User: The target is a bacterial MoaD/ThiS family protein.

Target sequence: MPKLTVRLYATLRDLVGGRKAIEVEVPDGATVEDLVQALLEQYPELKPQILRQDGSLEPSVHVFLNGRDYHYLPDGIRTVVTTPGLEIDIFPPVGGG

Starting minibinder: GRLEEAIKFLEEALDELIALAIKLGDDEAIRKVEKFKNMFYTLIDHARTKKNKSWSPEEARAIAEDMIDDVIDEYRQ

Predicted complex (target, then binder):
């Protein structure tokens, strides 16, 4: 299973003990959606920041792939994230909502 | 207001980091800081869509500090 390096910011970083980056094991050919699922299985403390109450990905959570938000990519949440050298940065919802 | 204060804070910090990277001739640091700048503007644009309730100066500062720390950490490697 590929291991992805995921950089976390702000309250997400705090929830993993201040680590700037973590390793996440994902299936071959994993997408953003698969990465989020694997991330939360391996780091369940992130759930309240990343998921809505209905279990869907909070739209205000930004997953950047080489600095581009997945919302603006052609394949969206289905974008493959196992490309070698891909830089993954995840930000929590900004604001108190 | 508050959103513009957050933008100014991060822009000033990133400009200082780019200037340092240029002085040191560190093209990877320049690329990384430009990536952070682009990510921050994406976050700002999204926050404006949510009527600015998504931002506080404390959250903006925390994000900026994390980005700055990440650039500095890349330097140590």
């Amino acid at each position: 299973m590929p291991k992805l390096t995921v950089r976390l910011y702000a309250t997400l970083r705090d929830l993993v003990g201040g680590r700037k980056a973590i390793e996440v094991e994902v299936p071959d050919g994993a997408t953003v959606e698969d990465l989020v699922q694997a991330l939360l299985e391996q780091y369940p403390e992130l759930k309240p920041q990343i998921l809505r109450q209905d279990g869907s990905l909070e739209p205000s959570v930004h997953v950047f792939l080489n600095g581009r938000d997945y919302h603006y990519l052609p394949d969206g949440i289905r974008t493959v994230v196992t490309t070698p050298g891909l830089e993954i940065d995840i930000f929590p919802p900004v604001g108190g909502g | 207001g508050r959103l513009e204060e957050a933008i100014k804070f991060l822009e000033e910090a990133l400009d200082e980091l780019i200037a340092l990277a240029i002085k040191l001739g560190d093209d990877e640091a320049i690329r990384k800081v430009e990536k952070f700048k682009n990510m921050f503007y994406t976050l700002i644009d999204h926050a404006r869509t949510k009527k600015n309730k998504s931002w506080s100066p404390e959250e903006a500062r925390a994000i900026a500090e994390d980005m700055i720390d990440d650039v500095i950490d890349e330097y140590r490697q």

Reply: All structures and outcomes here are model predictions, untested by experiment.

User: What do the binder mutations F36V and H46Y do?

Reply: Predicted affinity stays about level. Binder His46 packs against and hydrogen-bonds to target His62; tyrosine loses the bond but adds packing with target Ser60, perhaps an even trade. Binder Phe36 only grazes target Tyr9, so valine gives up little. The starting design remains the baseline.

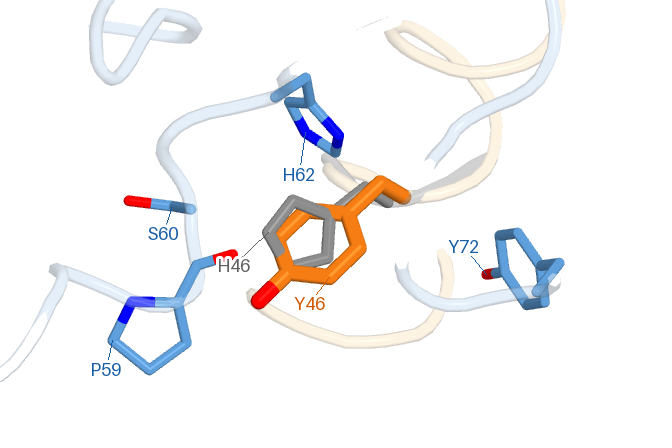
H46Y near target Ser60 and His62, with the old side chain gray, the new one orange and target residues blue. Here and below, any dashes link polar atoms that lie close in one sampled model; only those that persist from model to model count as bonds in the text.

User: What about K32R with K35S?

Reply: The score rates this about equal, and the baseline stays. Both binder lysines lose salt bridges to target Glu87, and Ser35 also gives up the one to target Asp89. Binder Arg32 rests against target Arg7 despite their like charges. The contacts don't explain why this costs so little.

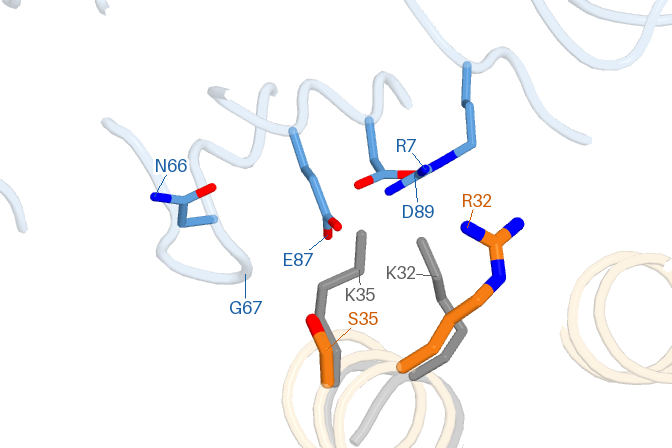
K32R and K35S beside target Arg7, Glu87 and Asp89.

User: And H46R, W55A and D70N?

Reply: This is a far poorer predicted binder, with no reliable placement on the target. In the baseline, binder His46 bonds to target His62, binder Trp55 covers target Val94, and binder Asp70 pairs with target Arg7 and Arg13. The mutations put all these contacts at risk, so none can be singled out.

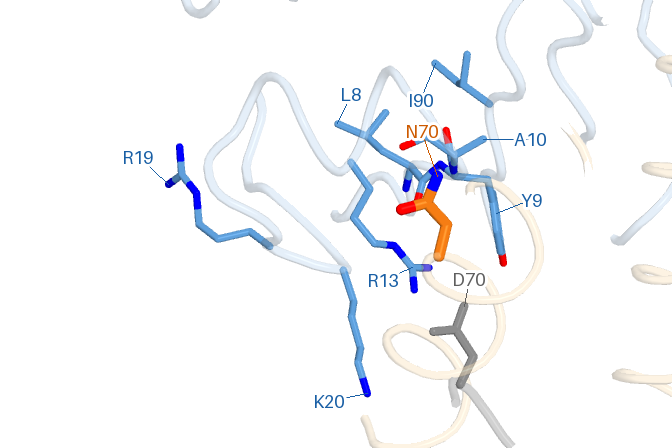
D70N, overlaid on the baseline pose, near target Tyr9 and Arg13.

User: How do M39I, H46S and K50S fare?

Reply: By the model, binding is about as likely as before, so they aren't kept. Ile39, on the binder's second helix, fills methionine's place against target Phe64, Gly67, Asp89 and Phe91, suggesting that another hydrophobic side chain can serve there. The short serines lose hydrogen bonds to target His62 and Ser60, which appear dispensable.

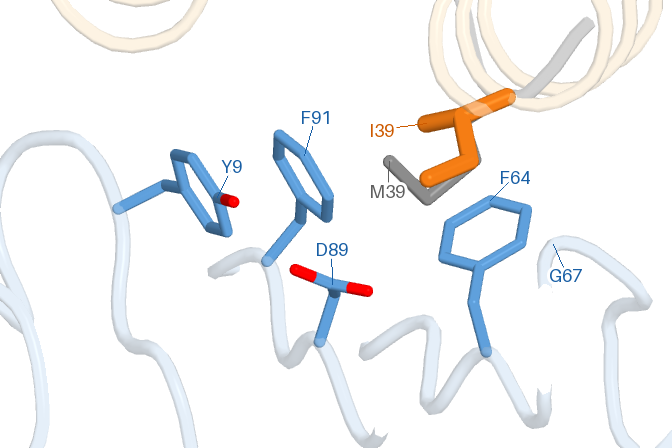
M39I among target Phe64, Gly67, Asp89 and Phe91.

User: What happens with I63V, M67D and E74R, on the third helix?

Reply: Predicted affinity decreases. Binder Val63 still meets target Phe91, but binder Asp67 loses methionine's contact with that ring, plausibly because a short, charged group suits it poorly. Binder position 74 has no stable partner either way. Hydrogen bonds to the target backbone at Ala10 and Gly95 also disappear, as does binder Asp70's bridge to target Arg13.

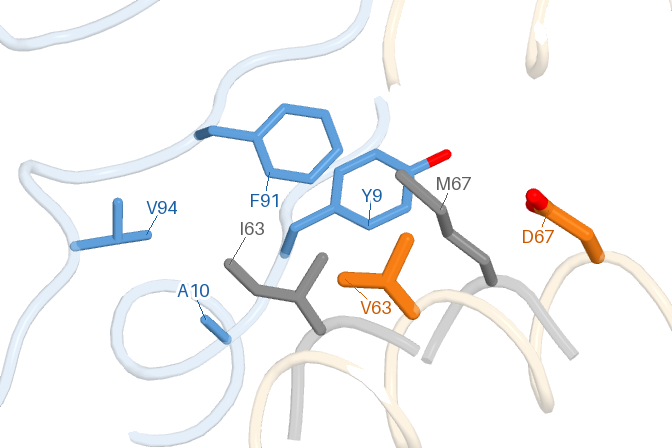
I63V and M67D near target Tyr9 and Phe91.

User: What about S54D, E59D and D69E?

Reply: The result is a comparable predicted binder, leaving the baseline in place. Binder Asp59 preserves the hydrogen bond to target Gly95's backbone and adds packing with target Val94. Binder positions 54 and 69 make little contact before or after, which may explain their tolerance.

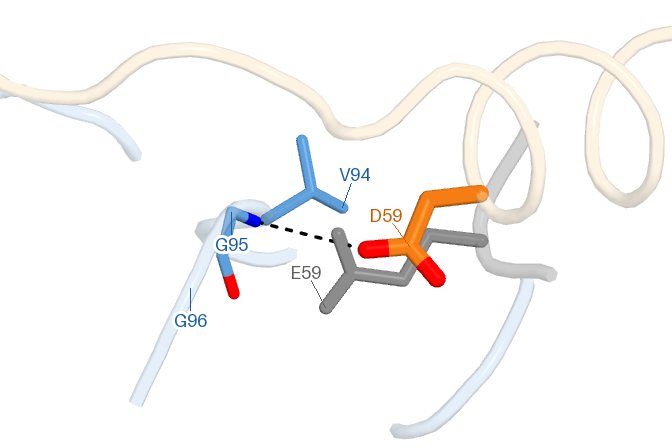
E59D beside target Val94, Gly95 and Gly96.

User: And K32N, W55K and D70Y?

Reply: This variant is far less likely to bind, by the model, and has no dependable pose. It removes the charges that pair with target Glu87, Arg7 and Arg13, plus the ring against target Val94. Both large drops so far alter binder Trp55 and Asp70, though neither trial separates them.

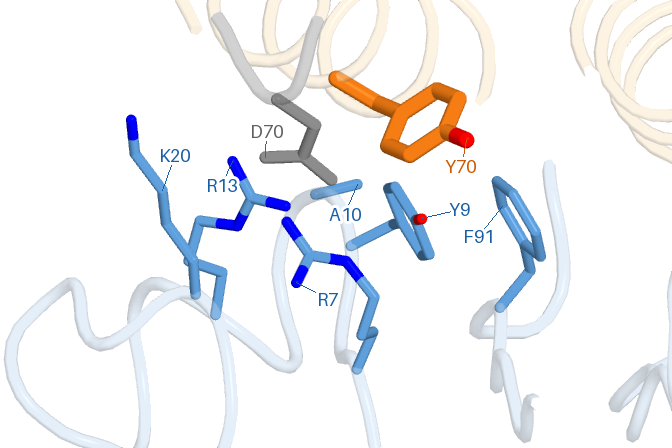
D70Y, overlaid on the baseline pose, near target Arg7, Tyr9 and Arg13.

User: How does K35R with D73L compare?

Reply: It is inferior by the score. Binder Arg35 keeps the salt bridge to target Asp89, loses that to Glu87 and sits near target Arg7, which may repel it. Binder Arg31 also loses its bridge to target Glu87. Binder position 73 just brushes target Lys20 with either side chain.

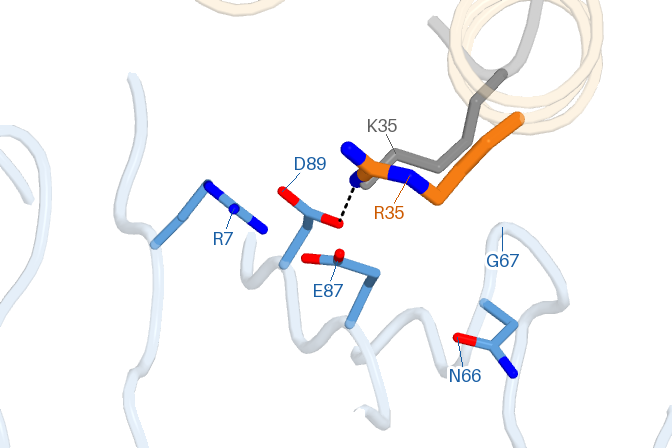
K35R among target Arg7, Glu87 and Asp89.

User: What do R31E and K35H do?

Reply: They give a poorer predicted binder. The salt bridges from these positions to target Glu87 and Asp89 vanish, along with packing against target Asn66 and Gly67. An acid and a mostly neutral histidine probably complement this acidic patch less well, although losing binder Lys35 is tolerated in the K35S trial.

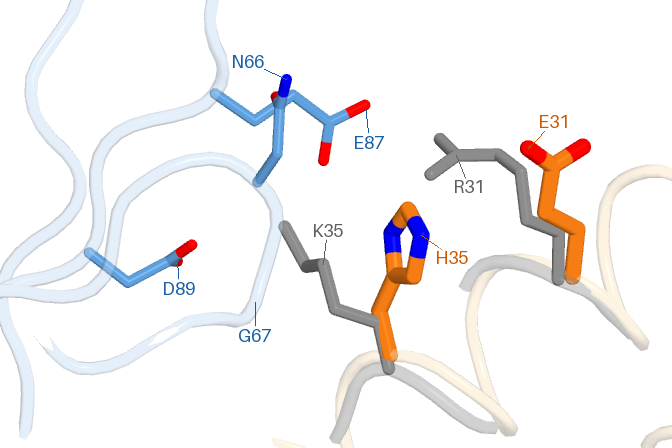
R31E and K35H near target Glu87 and Asp89.

User: How about L43H with D66F?

Reply: Predicted affinity decreases sharply, and the model cannot place the binder with confidence. In the baseline, binder Leu43 nestles against target His62, Phe64 and Phe91, while binder Asp66 pairs with target Arg13 and hydrogen-bonds to the backbone of target Ala10. Histidine may be too polar for the aromatic patch, and phenylalanine can make neither of aspartate's bonds. Either or both could be responsible.

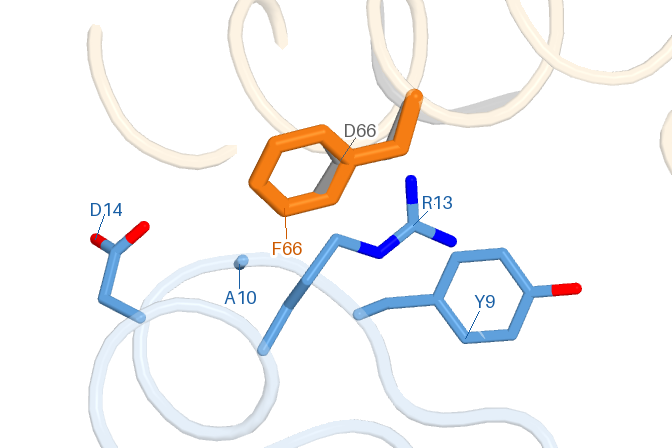
D66F, overlaid on the baseline pose, near target Ala10 and Arg13.

User: What about H46S, E59L and D70N?

Reply: Predicted affinity hardly moves, and the baseline stands. Binder Asn70 loses the salt bridges but hydrogen-bonds with target Tyr9 and Arg13, so the charge seems dispensable here. That casts more suspicion on losing binder Trp55 in the earlier drops. Binder Ser46 bonds to target His62, while binder Leu59 loses the bond to target Gly95 and only skims the adjoining loop.

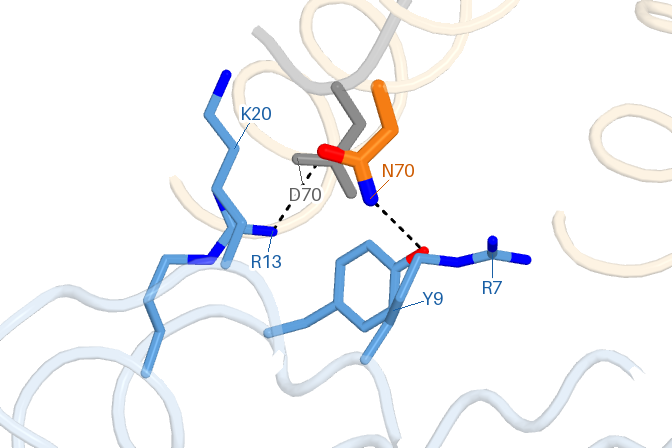
D70N among target Arg7, Tyr9, Arg13 and Lys20.

User: What comes of E28N, D45S and E59R?

Reply: The variant is about level by the score and isn't adopted. Binder Asn28 removes a negative charge near target Glu87, and binder Ser45 gives up only a glancing contact with target Tyr72. Binder Arg59 keeps the bond to target Gly95, adds one to the backbone of target Pro93 and leans on target Val94. These extra contacts bring no evident gain.

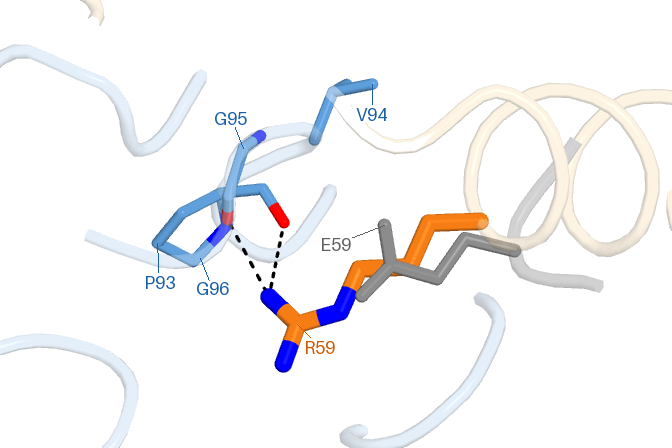
E59R beside target Pro93, Val94 and Gly95.

User: And F36Y, S56D and E59L?

Reply: This is a better predicted binder and becomes the baseline. Binder Leu59 exchanges glutamate's hydrogen bond for nonpolar packing against target Pro92 and Val94. Binder position 56, previously unengaged, now bonds backbone to backbone with target Val94, while binder Tyr36 only grazes target Arg7 and Tyr9. Elsewhere, binder Ile63 and Met67 gain contact with target Tyr9, though binder Leu43 slips off target His62 and Phe64. Since E59L brings no gain in its earlier combination, it may need its new companions to settle against the loop.

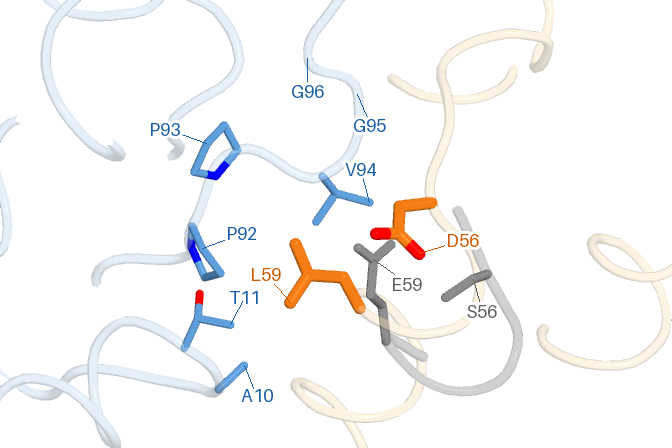
E59L and S56D along target Pro92, Val94 and Gly95.

User: How do L43T, D66K and D70N fare?

Reply: Binding is far less likely, by the model, and no convincing pose emerges. Threonine offers less nonpolar surface where binder Leu43 meets target Phe91 and Val94. Binder Lys66 would put a positive charge beside target Arg13, and binder Asn70 cannot keep the salt bridges to target Arg7, Arg13 and Lys20. Changing binder positions 43 and 66 together again accompanies a large drop, but their shares remain unknown.

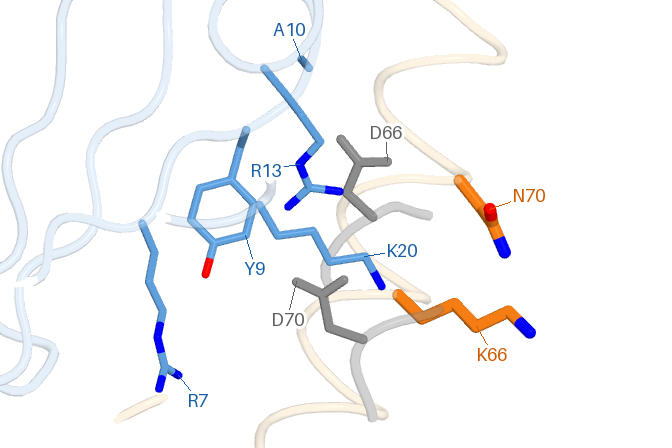
D66K and D70N, overlaid on the baseline pose, near target Arg7, Arg13 and Lys20.

User: What happens with K35F, M39I and S54Y?

Reply: The result is inferior by the score. Binder Phe35 lies against target Glu87 and Asp89 without lysine's salt bridges, probably a poor match for those acids. Binder Ile39 keeps the aromatic contacts but misses target Asp89, and binder Tyr54 skims the target loop much as serine does. Binder Tyr36 now engages target Tyr9 while binder Ile63 and Met67 lose it, so the cost may be spread across the interface.

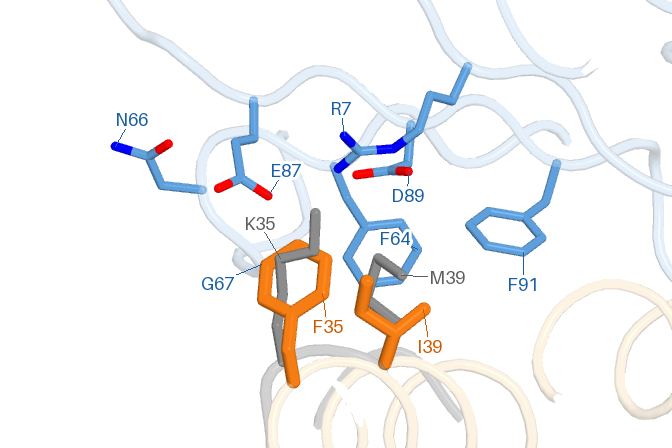
K35F and M39I near target Phe64, Glu87, Asp89 and Phe91.

User: What about K50S with I63M?

Reply: Predicted affinity increases, and both mutations join the baseline. Binder Met63 keeps isoleucine's contacts with target Phe91 and Pro92 and swaps target Tyr9 for Val94; its longer, flexible chain may fit this surface better. Binder Ser50 gives up a hydrogen bond to target Gly95. Meanwhile, binder Leu43 regains target His62 and Phe64, and binder His46 bonds to target His62 again. Neither mutation is tried alone, so the credit can't be divided.

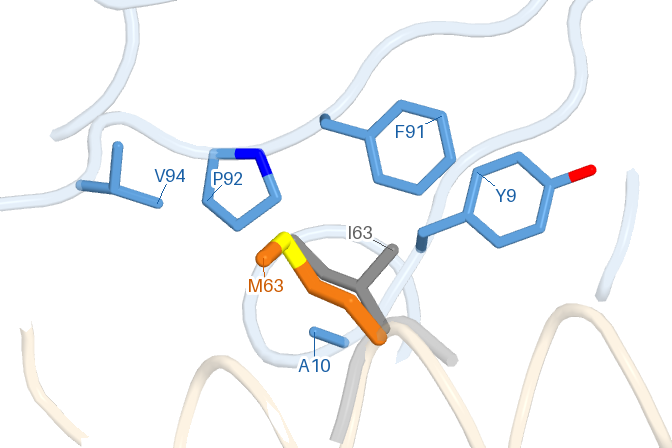
I63M among target Tyr9, Phe91, Pro92 and Val94.

User: Which design is best overall?

Reply: The one carrying F36Y, K50S, S56D, E59L and I63M, a far better predicted binder than the start, with a confidently modelled interface.

Final sequence: GRLEEAIKFLEEALDELIALAIKLGDDEAIRKVEKYKNMFYTLIDHARTSKNKSWDPELARAMAEDMIDDVIDEYRQ

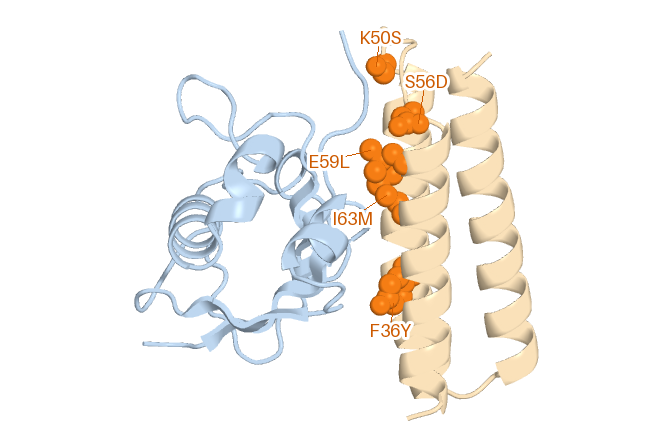
The final complex, with the target pale blue, the binder pale orange and the mutated side chains as orange spheres.

User: What does this target want from a binder?

Reply: The predictions favor a hydrophobic center, with binder Met39, Leu43, Met63 and Met67 covering the patch formed by target Tyr9, Phe64 and Phe91. Binder Trp55 and Leu59 extend that cover onto the target loop around Pro92 and Val94.

At the edges, they favor complementary charges: lysine at binder position 35 for target Glu87 and Asp89, and aspartates at binder positions 66 and 70 for target Arg13 and its basic neighbors. Asparagine at binder position 70 is tolerated in one combination, and binder position 46 accepts serine or tyrosine.

Judging from combined mutations, they disfavor polar or charged replacements at binder positions 43 and 67, the loss of binder Trp55 or Asp66, bulkier groups at binder position 35, and an added acid facing target Glu87.